Designing a minibinder against a Bdellovibrionales DUF4878 protein

The starting design is a 70-residue minibinder with three helices. It lays its third helix against the target, a DUF4878 domain-containing protein from a Bdellovibrionales bacterium, while the other two add smaller patches of contact.

Target sequence: MKTKIVVLTLVLFLGSSCNRFSVTHKGKAPDEVVKSFVELSATSKDLSDRRRLADFCAGELRRAFERMTDEAFKLSYTTSQLNIKEFSVVSSAIVERQATVRYRVVVENGTGTDPTLEINEREVELTENRGAWFLENIRPYGSDQIAFTHGMIF

Starting binder sequence: MEESEIRKKKIKAIVSLIKEVKKKIKDKEEEEEFEKELKEKLKKLKKNPNELNLQKLLQFLAFWKALVSD

A model of the two together, with the target as the first chain:
Amino acid sequence: MKTKIVVLTLVLFLGSSCNRFSVTHKGKAPDEVVKSFVELSATSKDLSDRRRLADFCAGELRRAFERMTDEAFKLSYTTSQLNIKEFSVVSSAIVERQATVRYRVVVENGTGTDPTLEINEREVELTENRGAWFLENIRPYGSDQIAFTHGMIF
Amino acid sequence: MEESEIRKKKIKAIVSLIKEVKKKIKDKEEEEEFEKELKEKLKKLKKNPNELNLQKLLQFLAFWKALVSD
Repeated sequence: MKTKIVVLTLVLFLGSSCNRFSVTHKGKAPDEVVKSFVELSATSKDLSDRRRLADFCAGELRRAFERMTDEAFKLSYTTSQLNIKEFSVVSSAIVERQATVRYRVVVENGTGTDPTLEINEREVELTENRGAWFLENIRPYGSDQIAFTHGMIF
Repeated sequence: MEESEIRKKKIKAIVSLIKEVKKKIKDKEEEEEFEKELKEKLKKLKKNPNELNLQKLLQFLAFWKALVSD
């Protein structure tokens, strides 16, 4: 009798843990979150991926994905699959609930038999919320630009 | 085939997005930064009209459009 009650209670706890703060990148370090975001951005296939990308983000970057029209997202992300040859983290720093990740990507620039490789470096600002890191901004590495390179992973 | 039509749609969207963003930017510093980045991306696309350069320009414009829409 009492053993059945304990088992039922355990099942309820397990069921509750799969609930409403369902963020696929919870518990990942800032650089791991950035890598996951960059990979998803490069391999997006349909409109549901816009929500997935927005779920990695906070602030204005999140709002930009949410405000982007279906057609703009399709043309910008889902109609072309670019090939990332390399992703590497240049640096990652955390101060309280803020993080800065600098990364480098190598992307094929061209088609056919003689593609060239393009190297791009980006700086990402992240904020922590309830055990997950969220991207707030992506910009050219080493730039003092006030305006942004939001969502541009290349 | 359909790839050619998708590319035409992308070019048409680029032209439309540029016009929409320019109409909506209110801050002179934002306008200068937009024009600088736009010029650079258009130059790269003109020199090498590959898919990477096209997508970089589209993503840049789509984000600018989304952020100036208030």

Near the beginning of helix 3, binder Leu52 rests against target Leu82, Asn109 and Glu118, and binder Lys56 forms a salt bridge with that glutamate. Binder Gln55 and Gln59 hydrogen bond to the target backbone at Ser76. Farther along, binder Phe63 sits in a largely hydrophobic patch made by target Leu61, Ala64, Phe65, Met68, Tyr77 and Gly151.

All structures and outcomes here come from computed predictions, not from measurements of binding. Each round mutates the best design so far, called the incumbent, and is judged against it.

1. What does Phe63Tyr do in helix 3? It gives a poorer predicted binder and is dropped. Tyrosine touches target Ala64 and Phe148 but gives up the rest of the phenylalanine's patch, and binder Leu58 loses target Leu75. In this setting, the added hydroxyl may make the ring harder to seat among nonpolar side chains.

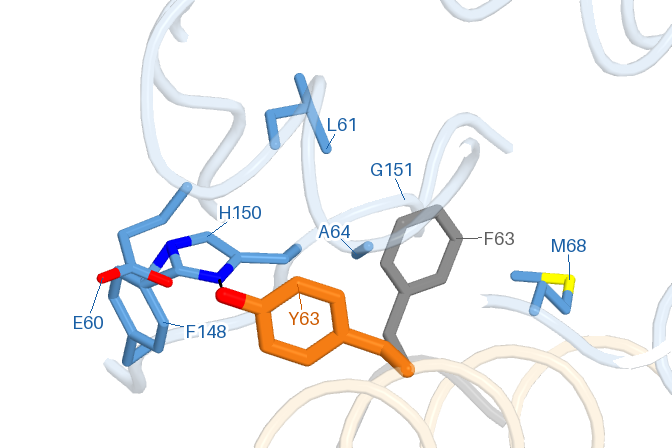
Phe63Tyr, with the old side chain in gray, the new one in orange and target residues, including Leu61, Ala64, Met68 and Phe148, in blue. Throughout, dashed lines are the polar contacts of just the one model drawn; a bond that most other predictions lack is treated as absent in the text.

2. How does Leu52Phe fare, early in helix 3? Computed binding is about the same, so leucine stays. The ring keeps the contacts with target Leu82, Asn109 and Glu118 and also reaches Val107. There seems to be room for a larger hydrophobic group, but little reward for it.

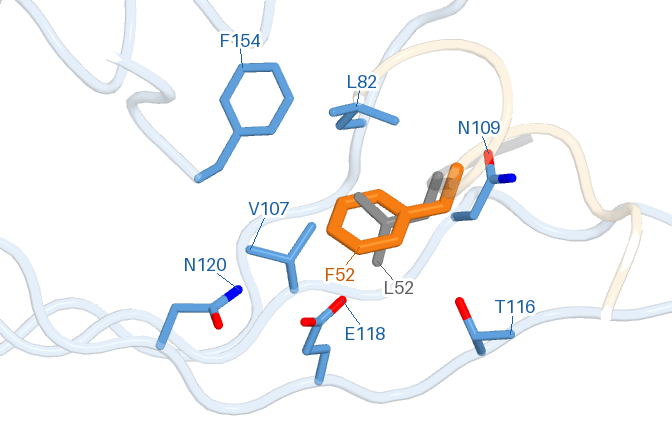
Leu52Phe beside target Leu82, Val107, Asn109 and Glu118.

3. What follows from Glu37Met in helix 2? The mutation is predicted to be harmless, but brings no gain and is not kept. Glutamate's hydrogen bond to target Gln145 gives way to faint contact with Gln145 and Thr149, which suggests that the bond contributes little.

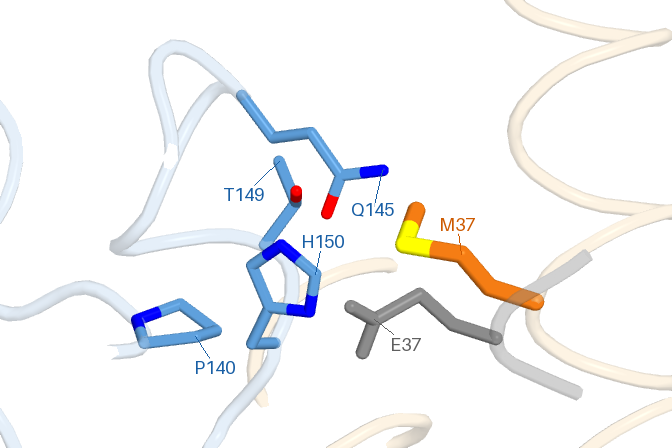
Glu37Met with target Pro140, Gln145, Thr149 and His150.

4. What happens with Asn48Leu + Asn50Gln + Phe60Glu? Computed binding goes down sharply, and the incumbent stands. In the loop before helix 3, position 48 has no lasting target contact in either form, and Gln50 preserves the hydrogen bond to target Asn109. In helix 3, Glu60 lies against target Met152, which phenylalanine only grazed. Binder Lys56 gains a hydrogen bond to the backbone of target Phe154, while binder Ile6 loses target Thr79. Putting a charge beside methionine could be costly, but the mutations are not tested separately.

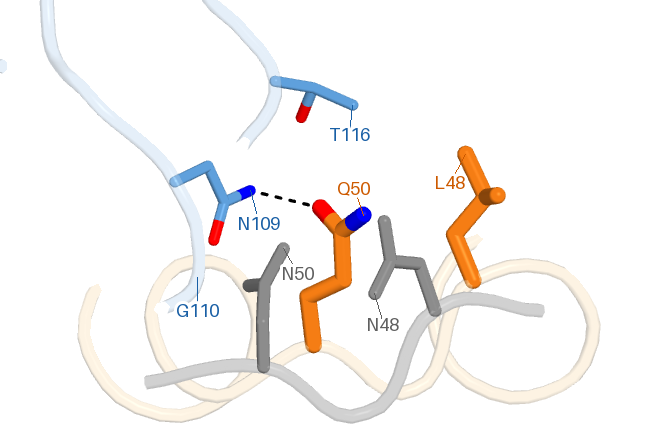
Asn48Leu + Asn50Gln with target Asn109, Gly110 and Thr116.

5. Where does Lys41Leu + Glu51Asn + Phe63Tyr lead? The result is a poorer predicted binder and is set aside. In helix 2, Leu41 retains little of lysine's contact with target Met152. In helix 3, Asn51 gives up a hydrogen bond to target Ser80, instead touching Gln81 and bonding through its backbone to Asn109. Tyr63 hydrogen bonds to target Glu60 and His150 but leaves most of the hydrophobic patch. New hydrogen bonds, including ones from binder Gln59 and Ala66, apparently fail to offset what is lost.

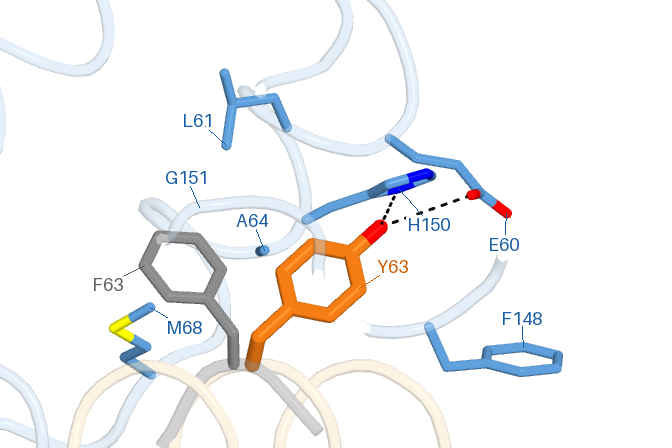
Phe63Tyr among target Glu60, Ala64, Met68 and His150.

6. What is the effect of Glu37Ile? Computed binding hardly moves, and glutamate remains. The branched side chain cannot hydrogen bond to target Gln145 and only brushes Phe148. Like methionine, it seems to find little surface to bury from this spot on helix 2.

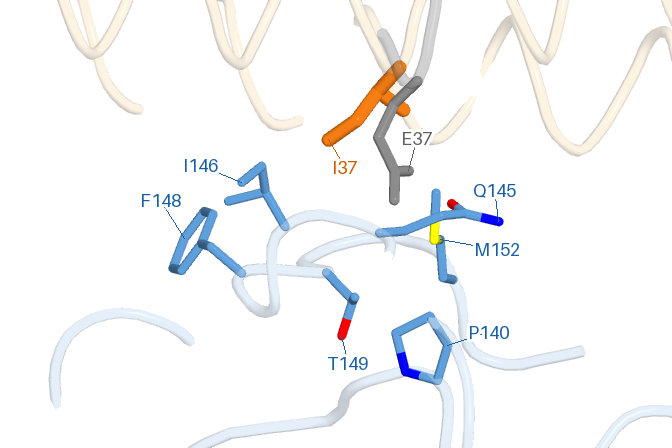
Glu37Ile near target Gln145, Ile146, Phe148 and Thr149.

7. How does helix 3 respond to Lys56Arg + Phe63Tyr + Lys65Gln? The design is a better predicted binder and becomes the incumbent. Arg56 keeps the salt bridge to target Glu118 and adds a hydrogen bond to the backbone of Phe154, as its broad guanidinium group allows. Tyr63 lies against target Leu61, Ala64, His150 and Gly151, retaining more of the original patch than in earlier rounds. Gln65 lightly touches target Arg67, Met68 and Thr69, where lysine had no stable contact, and binder Leu67 loses target Phe148. Since Phe63Tyr alone is predicted to be harmful, its companions probably outweigh it or help it fit, though neither can be singled out.

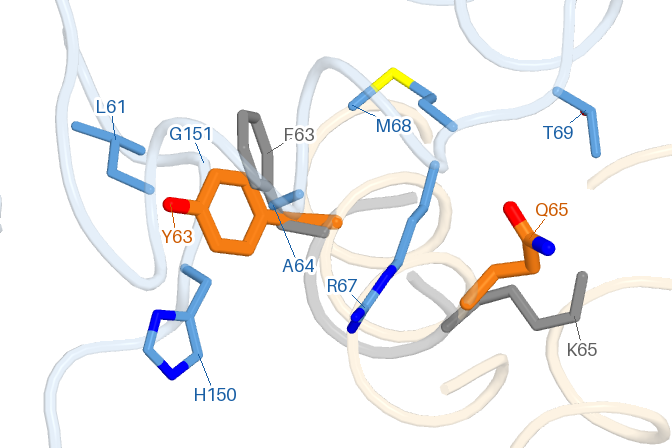
Phe63Tyr + Lys65Gln with target Leu61, Ala64, Arg67, Thr69 and His150.

8. What comes of Asn50Ser in the loop before helix 3? Computed binding goes up, and serine is carried forward. It keeps the hydrogen bond to target Asn109 and now nestles against Gly110. Binder Asn53 also gains a hydrogen bond to target Asn109, although binder Tyr63 loses target Gly151. The shorter side chain may let the loop settle closer.

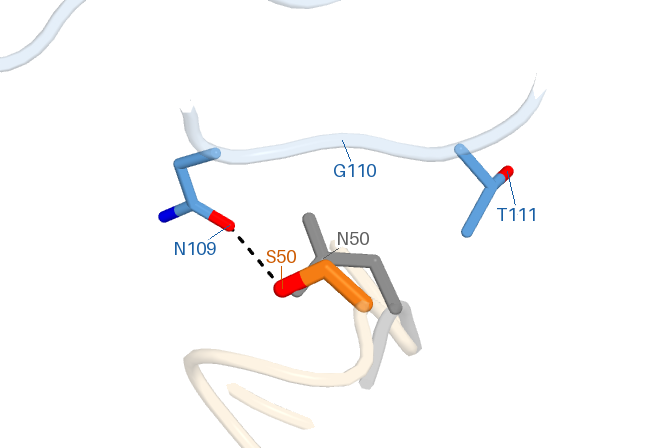
Asn50Ser beside target Asn109, Gly110 and Thr111.

9. What does Leu52Ser + Tyr63Glu + Asp70Glu do? The combination is predicted to be very harmful and is discarded. Ser52 still meets target Asn109 but no longer reaches Val107. Glu63 keeps target Phe148 and bonds to the backbone of Gly151, while losing the ring's contacts in the incumbent with Ala64, Thr149 and His150. At the binder's tip, position 70 just skims target Arg67 either way. Binder Gln55 also trades a hydrogen bond to target Ser80 for one to the backbone of Leu75. Loss of nonpolar surface at both ends of helix 3 is a plausible cause, with each mutation's share unknown.

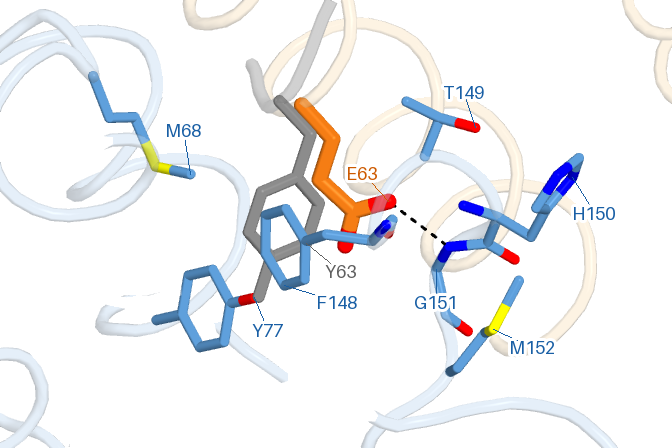
Tyr63Glu with target Phe148, Thr149, His150 and Gly151.

10. How does Ala66Gly fare, late in helix 3? It is predicted to be helpful and joins the incumbent. Alanine presses against target Ala64, Arg67 and Met68, whereas glycine only grazes these and Arg63. Contacts appear elsewhere: binder Glu37 with target Phe148, binder Ala62 with target Ala72, and binder Leu67 with target Glu60. Glycine usually destabilizes a helix, but removing the methyl group may let this one lie closer to the target.

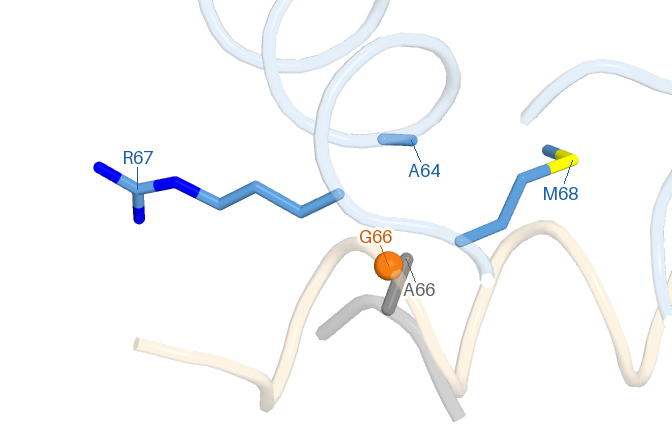
Ala66Gly facing target Ala64, Arg67 and Met68.

11. What about Leu67Thr, one position along? Computed binding stays level, and leucine is retained. The smaller threonine turns a firm contact with target Glu60 into light ones with Glu60 and Ala64, so leucine's bulk appears dispensable here.

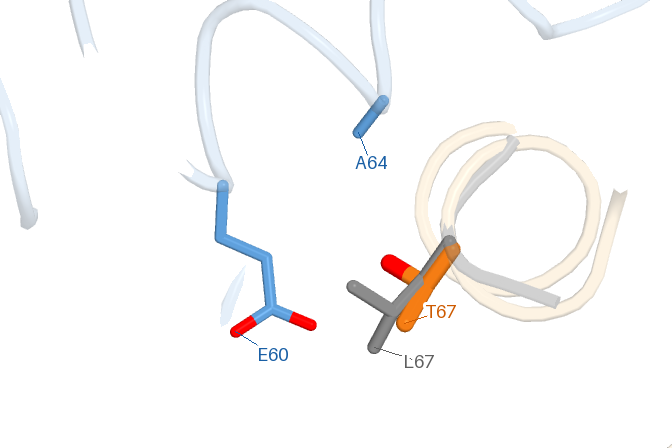
Leu67Thr beside target Glu60 and Ala64.

12. What does Leu67Lys bring? It makes a comparable predicted binder and is not adopted. Lysine replaces simple packing against target Glu60 with a salt bridge, and binder Glu51 gains contact with target Ser80. The charges match, but the cost of stripping water from them and ordering a flexible side chain may cancel the attraction.

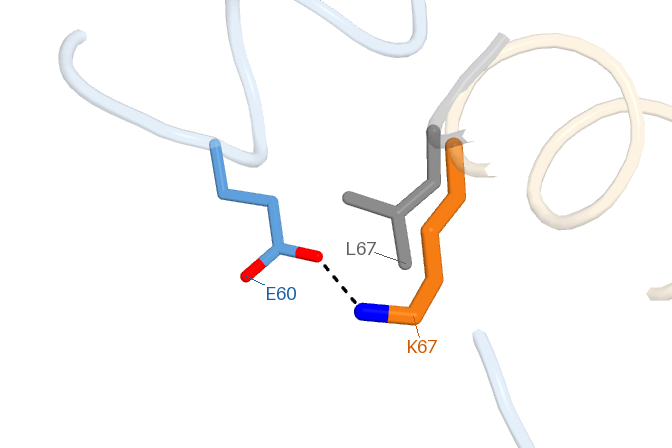
Leu67Lys and target Glu60.

13. What happens with Glu40Leu in helix 2? The mutation is predicted to be neutral, leaving the incumbent in place. Neither side chain makes a lasting contact with the target, so the switch from charged to hydrophobic probably has little to act on.

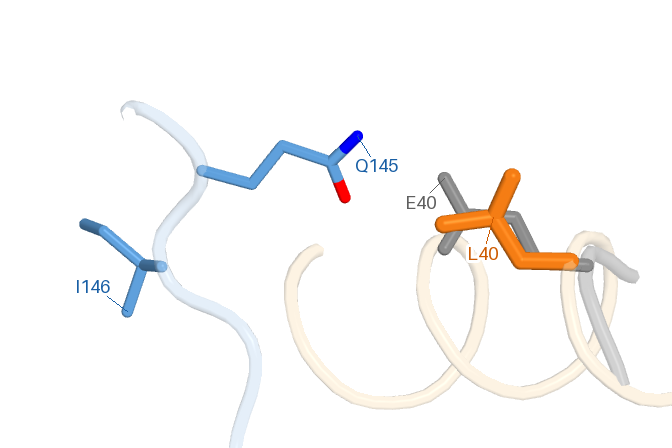
Glu40Leu with target Gln145 and Ile146.

14. How does Glu40Val compare with the incumbent? Computed binding is essentially unchanged, and glutamate stays. Valine, like the residue it replaces, does not engage the target, supporting the view that position 40 lies outside the working interface.

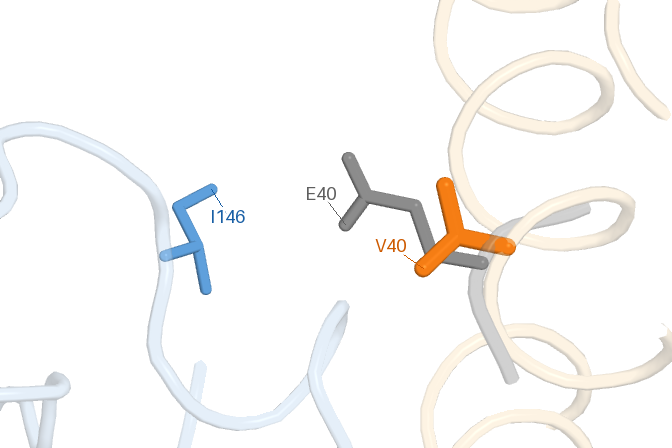
Glu40Val with target Ile146.

15. What follows from Ala62Leu in helix 3? The design is a much poorer predicted binder, so alanine is kept. Leucine touches the same target residues, Met68 and Ala72, but its neighbors shift. Binder Leu58 and Gln59 lose their packing against target Ser76, and binder Gln65 loses its hydrogen bond to the backbone of target Thr69. In exchange, Leu58 meets target Leu75 and the backbone of binder Gly66 bonds to target Arg67. The extra bulk probably wedges the helix out of a close fit.

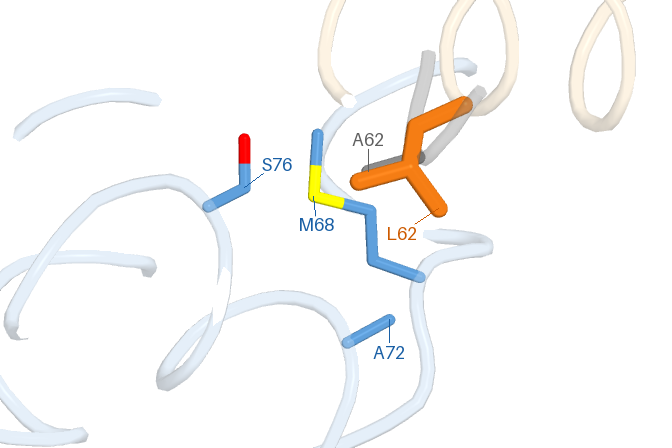
Ala62Leu facing target Met68, Ala72 and Ser76.

16. What is the effect of Glu37Asp? It is predicted to be harmless without helping, and the incumbent holds. The shorter acid still rests against target Phe148 but loses glutamate's hydrogen bond to that residue's backbone. As with methionine and isoleucine, a hydrogen bond from this position appears to matter little.

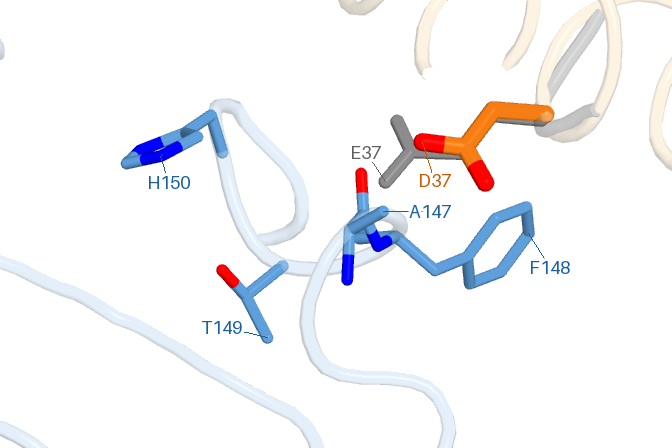
Glu37Asp near target Ala147, Phe148, Thr149 and His150.

The best design overall is the incumbent from round 10, carrying Asn50Ser + Lys56Arg + Phe63Tyr + Lys65Gln + Ala66Gly. It is a far better predicted binder than the starting design, and its interface is modelled with confidence.

Final binder sequence: MEESEIRKKKIKAIVSLIKEVKKKIKDKEEEEEFEKELKEKLKKLKKNPSELNLQRLLQFLAYWQGLVSD

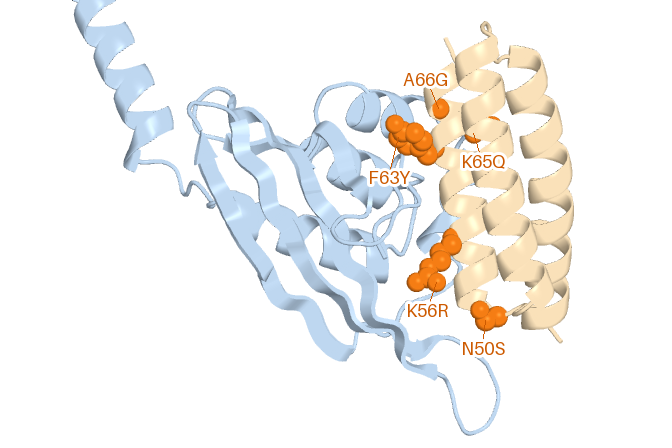
The final complex, with the target in pale blue, the binder in pale orange and the side chains that differ from the start as orange spheres.

What does this target want from a binder? The predictions favor a closely seated helix 3, with small residues facing the target surface from Ala64 to Ala72: alanine over leucine at binder position 62, and glycine over alanine at 66. In the preceding loop they favor serine at 50, a small hydrogen-bonding residue beside target Asn109 and Gly110. Each of these preferences rests on a single mutation.

The best model also has an aromatic ring at binder position 63 against target Leu61 and Ala64, arginine at 56 paired with target Glu118, and glutamine at 65 bonded to target Thr69. Those residues arrived together, and tyrosine alone does worse than phenylalanine. At binder position 52, either leucine or phenylalanine suits target Leu82 and Val107. Binder Gln55 and Gln59 hold the backbone of target Ser76, and binder Ile6 and Lys10 meet target Thr79, though none of them was varied.

The substitutions tried at binder positions 37, 40 and 67 make little predicted difference, even when one adds a salt bridge. The predictions argue against bulk at 62 and, less certainly because the mutations came in groups, against glutamate at 60 or 63 and a small polar residue at 52.